# Tuning an antibody against a Streptomyces beta-lactamase

The target is a protein annotated as a beta-lactamase from an unclassified Streptomyces, and the sequence here may be just one domain. The site pairs a helical face, rich in alanine, leucine and threonine, with a neighboring strand and loop.

Target: MLRTTEGDDRLKAEKASTSISQEFRNFFAGAKARDTTSFDAGPYGGGLSCGLTTGPAGDQAVCAWSDATTFAAISLLRPTTIADAATTTLALRTAAMSLHGRG

The binder is an antibody Fv, numbered sequentially along each chain. Its residues are marked heavy or light, and all others belong to the target.

Starting design: VH: QVQLVQSGAEVKKPGSSVKVSCKASGGSSSNYFISWVRQAPGQGLEWMGRIFPLVGIPNYAQKFQGRVTITADKSTSTAYMELSSLRSEDTAVYYCAREVVTLKKKRARIRMDVWGQGTAVTVSS VL: DIQMTQSPSSLSASVGDRVTITCRASQSISYYLSWYQQKPGKAPKLLIYAASRLQSGVPSRFSGSGSGTDFTLTITSLQPEDFATYYCQQLYLLPYTFGQGTKVEIK

Predicted structure:
Amino acid sequence: MLRTTEGDDRLKAEKASTSISQEFRNFFAGAKARDTTSFDAGPYGGGLSCGLTTGPAGDQAVCAWSDATTFAAISLLRPTTIADAATTTLALRTAAMSLHGRG
Amino acid sequence: QVQLVQSGAEVKKPGSSVKVSCKASGGSSSNYFISWVRQAPGQGLEWMGRIFPLVGIPNYAQKFQGRVTITADKSTSTAYMELSSLRSEDTAVYYCAREVVTLKKKRARIRMDVWGQGTAVTVSS
Amino acid sequence: DIQMTQSPSSLSASVGDRVTITCRASQSISYYLSWYQQKPGKAPKLLIYAASRLQSGVPSRFSGSGSGTDFTLTITSLQPEDFATYYCQQLYLLPYTFGQGTKVEIK
């Protein structure tokens, strides 16, 4: 769910060699997501994107945020639109990043 | 339309605790925080902390860390702020406020748009 | 913590005057700034958010501008109901901090 470069050498190497845009393309391709859309990531910067994926229980919104040292992803069940999922994800990011040292 | 209604005024002795409630009514969104802000007599506004009721995550200003506890009960749409080890300098009006996060035209916006009426807390011996 | 400094601390003005209040942040806060009006015994009322966005129900004589560290609240034609104390607040990083306030009084 949430990854940080502290203690994660694979993420550290990925951040060094991959742009945020490519990082999202790789993530959403692996998630088999469609209709991917980028949003303002809020005061902590970086990027925030969401898409739709098909699961056993139906369509889900999948979102991620990324910055220089973190990567996080969440899944939300329908009937949430991509825009509403992005809003929830942004709120969650501000709460999580404000806990300091969330790792 | 959203309203925040707070519990009534309190008179407390030094060393005791106070717990103020903030009941939300009229809203339908789950993407909001409840922030707590206090104002001592004749002074400005001071943010104390908040809670994201959807997931129960609180955030505290460092100044109040260890003395403040902020909780939420989703079943009653009510948030609570408890301040312990009260001192005379804790005499203030305590407000709750709804903090909303929105994305408009892919642009992030944050605001405290709805405020409770305030709860006066007097700490005196 | 991000410190917010308002100027002036108080001012006297007449009905119809143009009033400007400034707010300076100790570091960049982008556009994450709100302005509030507070009358004695009342909760603060949101006027402006995101530096320049007018809150629903607030008269158009109120406007906000600025980004980064320097922000301005303007009242283009002061009305009798506008005599109050005004606060800026940054919502960029926790703890959310307020300016010390600007009292607008009748001349």

Initially, heavy CDR-H1 and CDR-H2 cover the helix from Thr87 to Ala95. Heavy CDR-H3 spans the helix, strand residue Phe39 and the Asp40 to Tyr44 loop, which the light chain also meets.

A script picks mutations and applies them to the running best. All structures and binding outcomes are computer predictions rather than lab measurements.

## 1. What do heavy Arg50Lys and Ile57Val do?

In CDR-H2, heavy Arg50 hydrogen-bonds to the backbone of Thr94, and heavy Ile57 rests on Ala95.

Result: The design underperforms the start by a wide margin in silico, with no reliable placement on the target. Both mutations keep the chemical class but shorten the side chain, so reach may matter at either position.

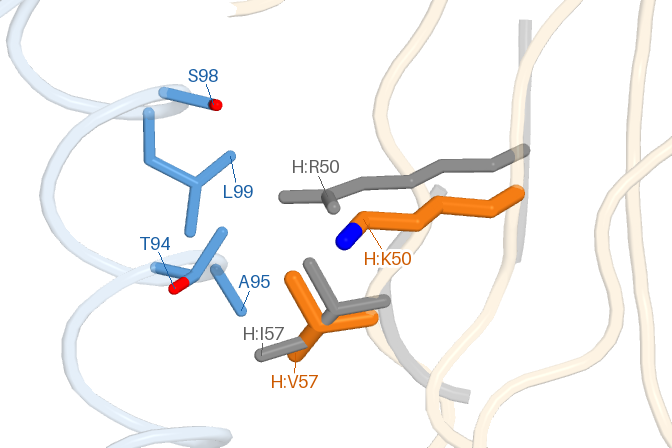
Heavy Arg50Lys and Ile57Val near Thr94 and Ala95, with old side chains gray, new ones orange and target residues blue. Only one of the repeated predictions is pictured each time, with dashes for its possible hydrogen bonds; a bond that most other predictions lack is treated as absent in the text.

## 2. How do light Tyr92His and Leu94His fare?

These CDR-L3 residues meet different parts of the site: light Tyr92 touches Pro43 in the loop, and light Leu94 touches Ser98 on the helix.

Result: This pair outperforms the start in silico and becomes the running best. Light His92 keeps the Pro43 contact, while light His94 stays against Ser98 and adds a hydrogen bond to it. Heavy Phe33 loses touch with Ala95. A polar partner for the serine plausibly helps, though this design cannot separate the two mutations.

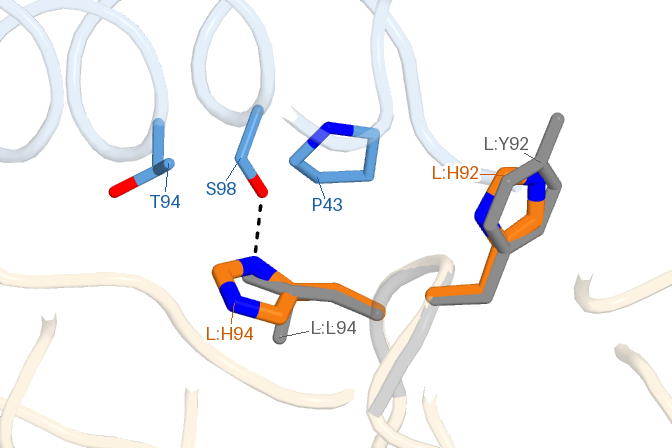
Light Tyr92His and Leu94His with Pro43, Thr94 and Ser98.

## 3. What happens with heavy Leu103Phe?

Heavy Leu103, in CDR-H3, nestles against Phe39, Ala86 and Leu90, a hydrophobic patch joining strand and helix.

Result: In silico, the design falls far short of the running best, and its pose is uncertain. A flat, rigid ring may fit this patch less well than branched leucine.

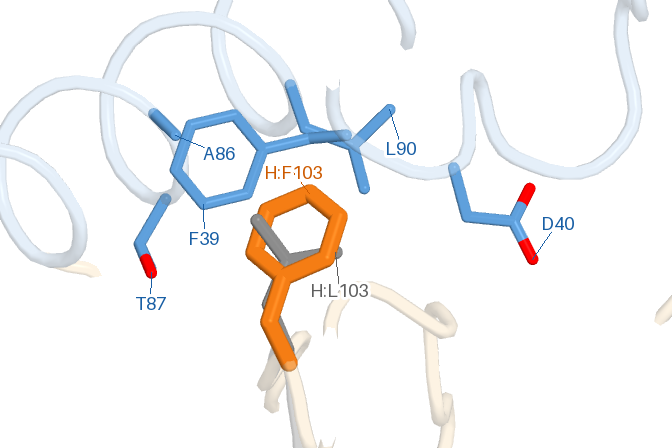
Heavy Leu103Phe beside Phe39, Ala86 and Leu90.

## 4. What about heavy Ile57Phe with light His94Leu?

Heavy Ile57 now touches Ala95 and Leu99. Light His94, which hydrogen-bonds to Ser98, returns to its original leucine.

Result: The combination underperforms in silico. Heavy Phe57 keeps only Leu99, and light Leu94 just grazes Ser98 and Gly103. Heavy Phe33 regains Ala95, but heavy Arg50 loses a hydrogen bond to Thr94. The missing polar contacts could explain the decline, and either mutation may contribute.

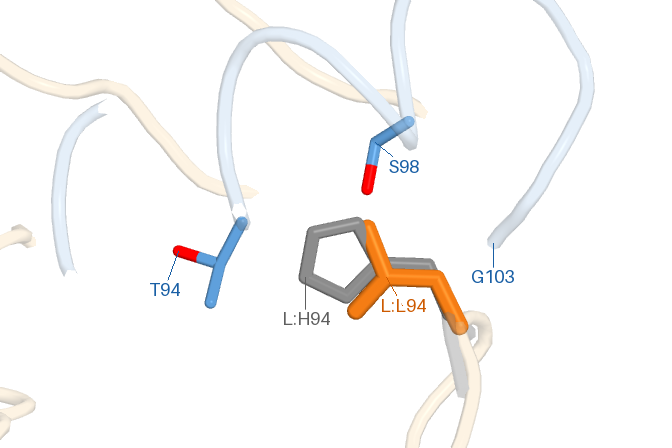
Light His94Leu with Thr94, Ser98 and Gly103.

## 5. How does light His92Leu compare?

Light His92 lies against Pro43. Leucine replaces its polar ring with an aliphatic side chain.

Result: It underperforms the running best heavily in silico. Light Leu92 still touches Pro43, so the contacts do not explain the drop. Aromatic rings often stack well on proline, which is one possible reason.

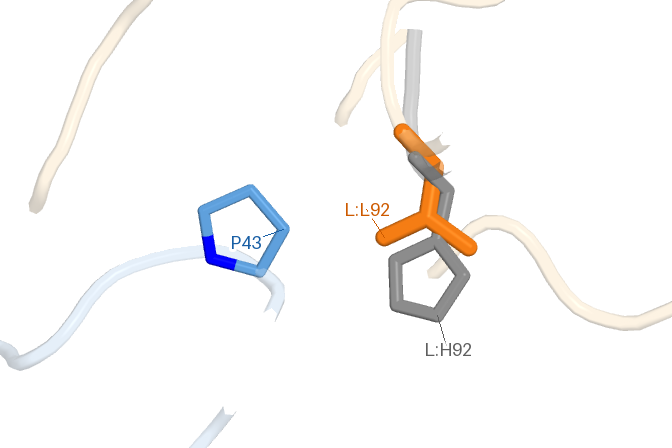
Light His92Leu next to Pro43.

## 6. What comes of heavy Phe52Met and Ala108Gly?

Heavy Phe52, in CDR-H2, covers Ala91 and Leu92. Heavy Ala108, in CDR-H3, touches Asp40 and hydrogen-bonds to it through its own backbone.

Result: The design underperforms sharply in silico, and no dependable pose emerges. Methionine is floppier than phenylalanine and glycine frees the backbone, so either could loosen the binding surface.

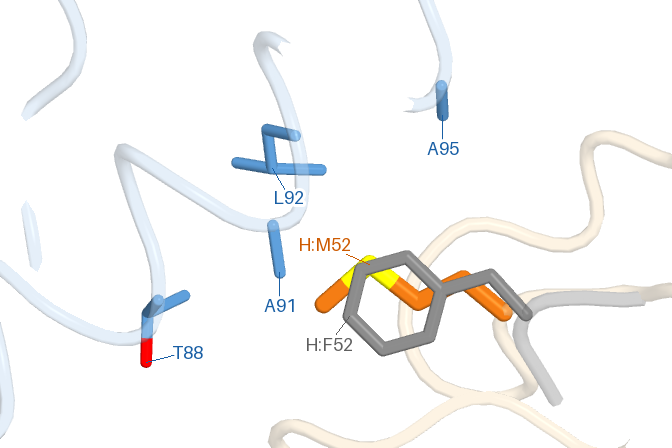
Heavy Phe52Met near Ala91 and Leu92.

## 7. How do heavy Phe52Val and Leu103Phe combine?

Heavy Phe52, on Ala91 and Leu92, gets smaller. Heavy Leu103, on Phe39, Ala86 and Leu90, gets larger.

Result: Together they greatly underperform in silico, leaving the placement unresolved. Heavy Leu103Phe does that alone in design 3, so we learn little about the valine.

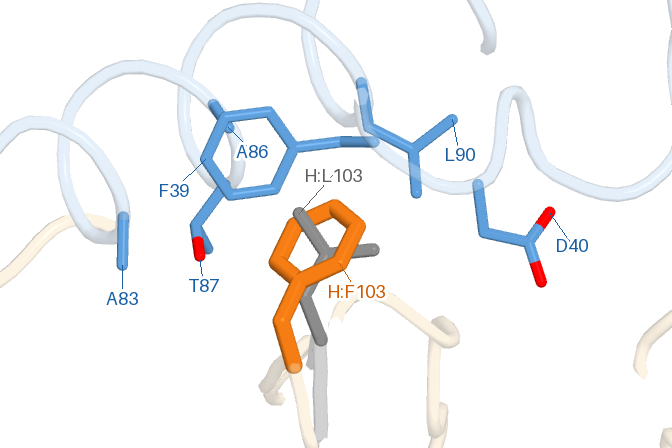
Heavy Leu103Phe among Phe39, Ala83, Ala86 and Leu90.

## 8. What do heavy Arg50Thr and light Tyr32Lys change?

Heavy Arg50 lies against Thr94 and hydrogen-bonds to both its backbone and side chain. Light Tyr32, in CDR-L1, leans on Pro43.

Result: In silico, this design underperforms severely and has no trustworthy pose. Threonine is probably too short to replace arginine's bonds, and lysine offers the proline no ring. Either loss might be enough.

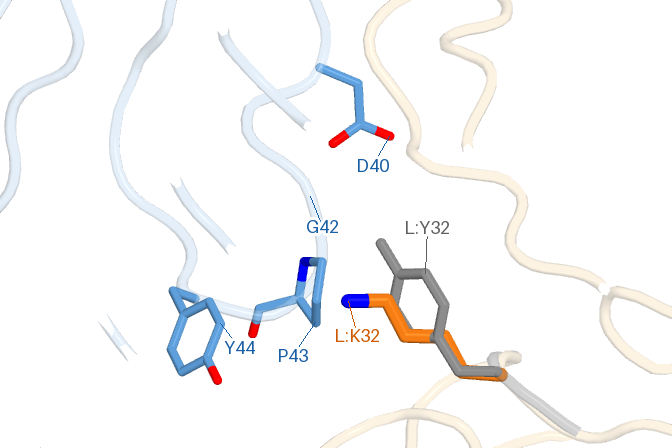
Light Tyr32Lys, laid onto the earlier design's pose, near Asp40, Pro43 and Tyr44.

## 9. Where do heavy Ile57Ser and light Leu93Arg lead?

Two hydrophobic side chains turn polar. Heavy Ile57 contacts Ala95 and Leu99, while light Leu93, in CDR-L3, contacts Tyr44 and Gly103.

Result: The pair underperforms by a long way in silico. The complex is too uncertain to read contacts from, but lost nonpolar packing at one or both positions is a reasonable guess.

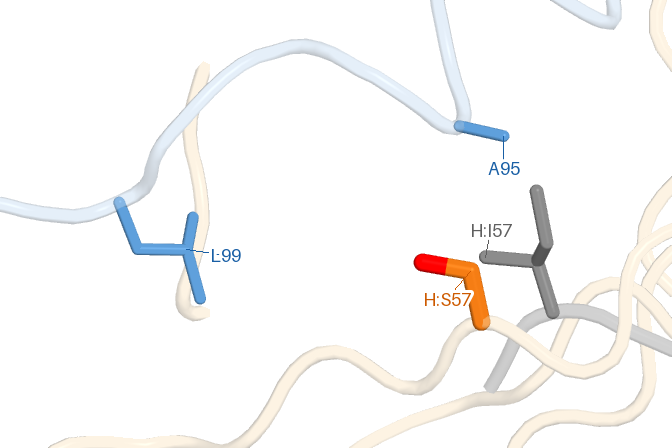
Heavy Ile57Ser with Ala95 and Leu99.

## 10. What follows from heavy Phe33Tyr and Val101Pro?

Heavy Phe33, in CDR-H1, sits on Ala91. Heavy Val101, in CDR-H3, sits on neighboring Leu90.

Result: This design strongly underperforms in silico and cannot be placed with confidence. The added hydroxyl may be awkward against a nonpolar surface, or proline may reshape CDR-H3.

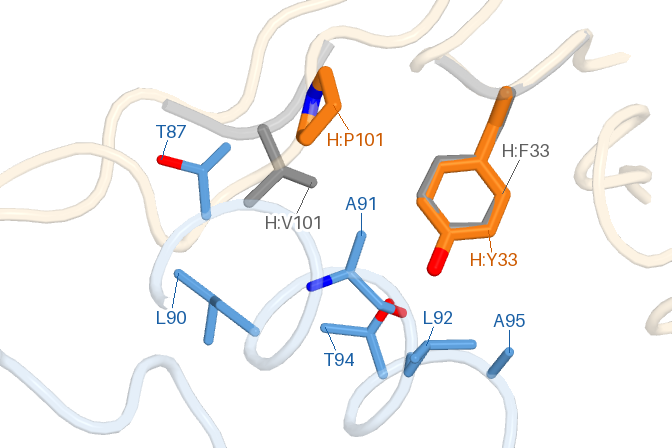
Heavy Phe33Tyr and Val101Pro, laid onto the earlier design's pose, near Leu90 and Ala91.

## 11. What does heavy Phe33His do?

Here only heavy Phe33 changes, putting a smaller, more polar ring in the position that covers Ala91.

Result: The histidine design underperforms steeply in silico, without a reliable pose. Alanine's methyl group offers no hydrogen-bond partner, so a nonpolar ring probably suits it better.

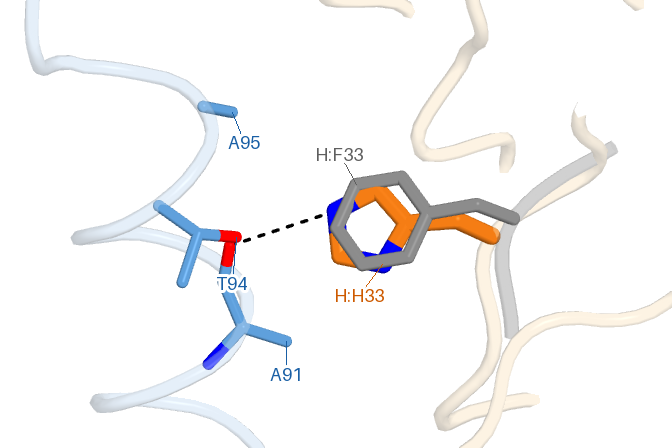
Heavy Phe33His beside Ala91, Thr94 and Ala95.

## 12. How do heavy Lys106Arg and light Tyr32His fare?

Heavy Lys106, in CDR-H3, lies along Phe39 and shares a backbone-to-backbone hydrogen bond with Asp40. Light Tyr32 touches Pro43.

Result: They underperform the running best by a large margin in silico, and the pose is unclear. One mutation keeps a positive charge and the other a ring, suggesting that exact shape matters for at least one position.

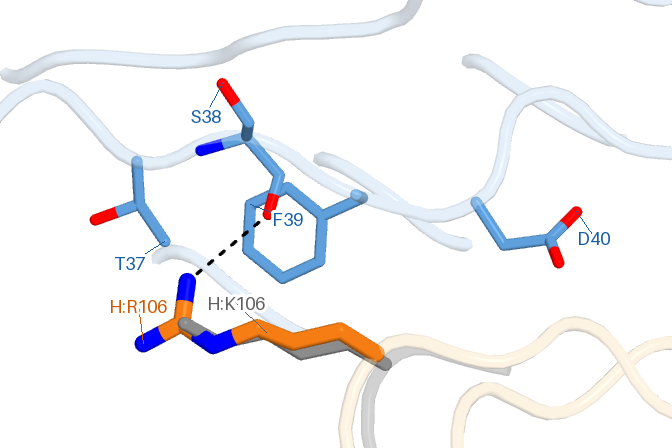
Heavy Lys106Arg alongside Thr37, Ser38, Phe39 and Asp40.

## 13. What happens with heavy Leu103Trp?

The largest side chain replaces heavy Leu103 at the patch formed by Phe39, Ala86 and Leu90.

Result: Tryptophan underperforms leucine in silico. It keeps those partners, reaches Ala83, and hydrogen-bonds to Thr87 and the Ala83 backbone. Elsewhere, heavy Asn31 trades its bond to Thr88 for one to Asp84, heavy Phe52 picks up Thr88, and heavy Arg50 loses its bonds to Thr94. Accommodating the ring seems to shift the interface, costing more than the local gains repay.

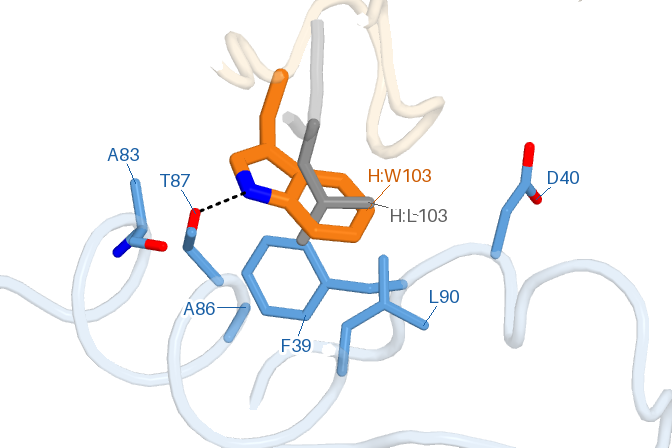
Heavy Leu103Trp with Phe39, Ala83, Ala86, Thr87 and Leu90.

## 14. How does heavy Lys106Val compare?

Heavy Lys106 meets Phe39 and bonds to the Asp40 backbone. Valine is shorter, uncharged and branched close to the main chain.

Result: In silico, the design underperforms drastically, with no convincing placement. Valine could in principle keep the backbone bond, so the cause may lie in lysine's slender reach or its effect on loop shape.

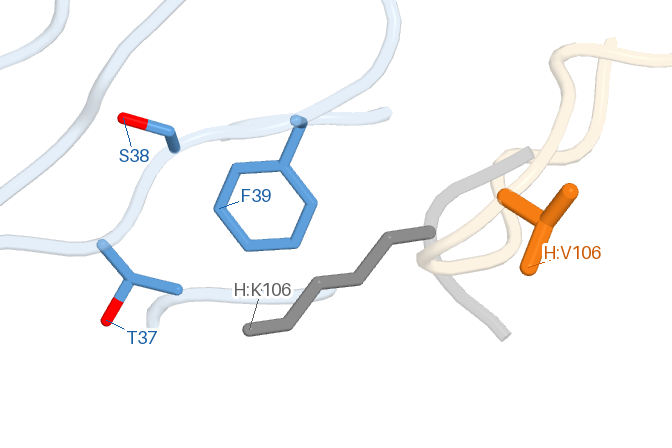
Heavy Lys106Val, laid onto the earlier design's pose, near Thr37, Ser38 and Phe39.

## 15. What about heavy Val55Phe?

Heavy Val55, in CDR-H2, touches only Leu92. Phenylalanine is also hydrophobic but considerably larger.

Result: The design outperforms in silico and becomes the running best, carrying both light histidines forward. Heavy Phe55 keeps Leu92 and extends to Ile74 and Thr88. The ring likely covers surface that valine cannot reach.

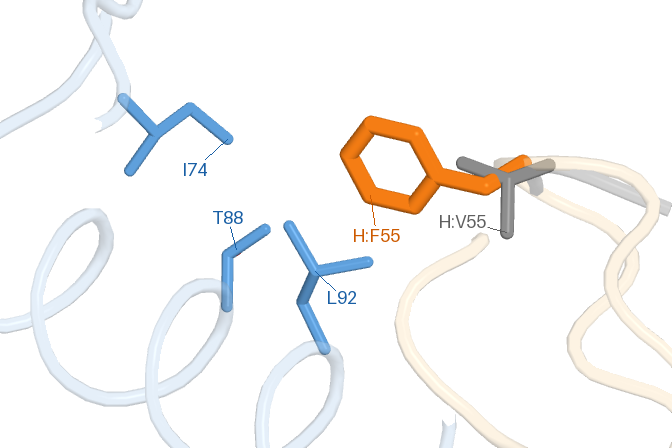
Heavy Val55Phe with Ile74, Thr88 and Leu92.

## 16. What does heavy Leu103Phe do in this background?

With heavy Phe55 in place, heavy Leu103 contacts Phe39, Ala86, Thr87 and Leu90.

Result: It underperforms the new running best by a wide margin in silico. Heavy Phe103 keeps those partners and adds Asp40, while heavy Lys106 gains Thr37 and light Tyr32 gains Gly42. These contacts do not account for the loss, though the repeated outcome suggests that leucine's shape fits better.

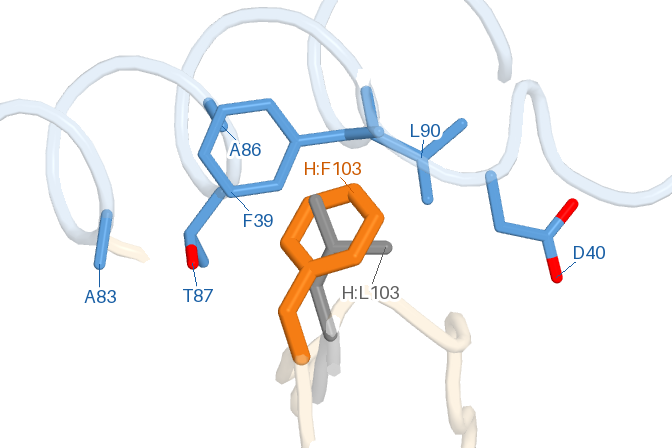
Heavy Leu103Phe near Phe39, Asp40, Ala86, Thr87 and Leu90.

## 17. How does light His92Leu fare alongside heavy Phe55?

Light His92 still rests on Pro43 in the running best, and leucine takes its place.

Result: Leucine underperforms histidine in silico, by less than in design 5. The Pro43 contact again survives, so a preference for a ring or a polar group here remains an inference.

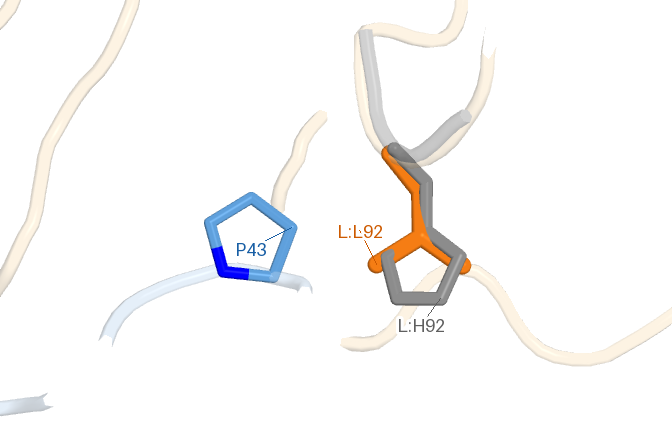
Light His92Leu beside Pro43.

## 18. What comes of heavy Phe52Tyr?

Heavy Phe52 lies over Ala91 and Leu92. Tyrosine keeps the ring and adds a hydroxyl.

Result: This design outperforms the running best in silico and replaces it. Heavy Tyr52 touches the same residues, so its contacts offer no clear explanation. The hydroxyl may suit a partly exposed ring edge.

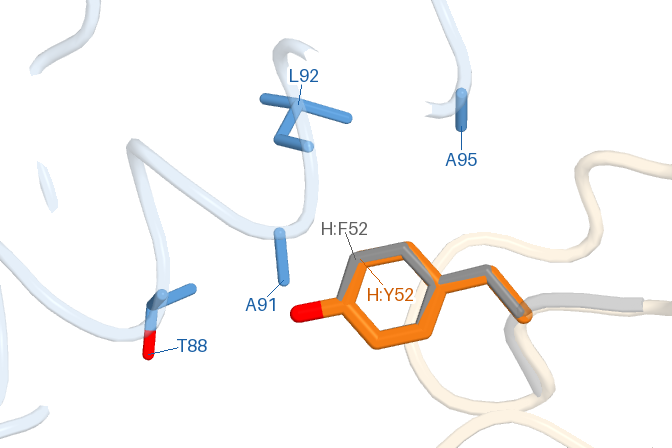
Heavy Phe52Tyr with Thr88, Ala91, Leu92 and Ala95.

## What this target wants from a binder

Design 18 is the overall best and far outperforms the start in silico. It carries heavy Phe52Tyr and Val55Phe, plus light Tyr92His and Leu94His.

Final design: VH: QVQLVQSGAEVKKPGSSVKVSCKASGGSSSNYFISWVRQAPGQGLEWMGRIYPLFGIPNYAQKFQGRVTITADKSTSTAYMELSSLRSEDTAVYYCAREVVTLKKKRARIRMDVWGQGTAVTVSS VL: DIQMTQSPSSLSASVGDRVTITCRASQSISYYLSWYQQKPGKAPKLLIYAASRLQSGVPSRFSGSGSGTDFTLTITSLQPEDFATYYCQQLHLHPYTFGQGTKVEIK

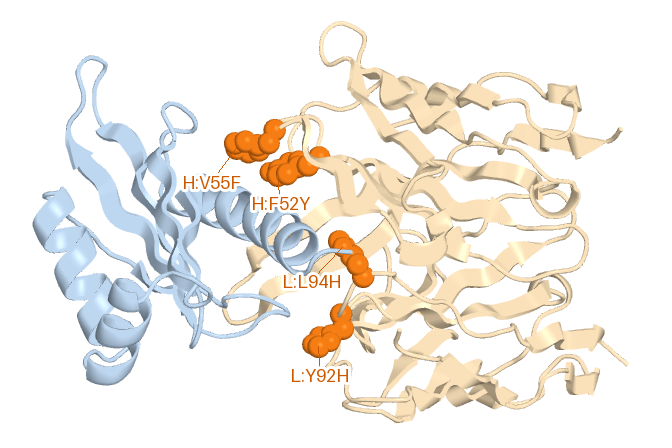
The whole final complex, with the target pale blue, the binder pale orange and side chains that differ from the start as orange spheres.

On the helix, the predictions favor aromatic cover: heavy Phe33 on Ala91 and Ala95, heavy Tyr52 on Ala91 and Leu92, and heavy Phe55 on Thr88 and Leu92 (its Ile74 contact is absent from the final model). At the patch of Phe39, Ala86 and Leu90, they prefer aliphatic heavy Leu103 to either ring tried, with heavy Val101 alongside.

Polar side chains supply the modelled hydrogen bonds along the helix: heavy Asn31 to Thr88, heavy Arg50 to Thr94, heavy Asn59 to the Ala95 backbone, and light His94 to Ser98. The two asparagines are never varied, so their importance is untested.

At the loop, the predictions favor rings around Pro43, supplied by light Tyr32 and light His92, which also bonds to the proline's backbone in the final model. Light Leu93 meets Tyr44, while light Tyr31 and the backbone of heavy Ala108 hold Asp40.

The predictions argue against phenylalanine or tryptophan at heavy 103, histidine at heavy 33 and leucine at light 92. They also disfavor valine at heavy 106, even though the lysine there is not among the final contacts. Replacing heavy Arg50, heavy Ile57 or light Tyr32 looks risky, but that evidence comes only from paired mutations. Extra contacts alone do not ensure better predicted binding, so check what a larger side chain does to the rest of the interface.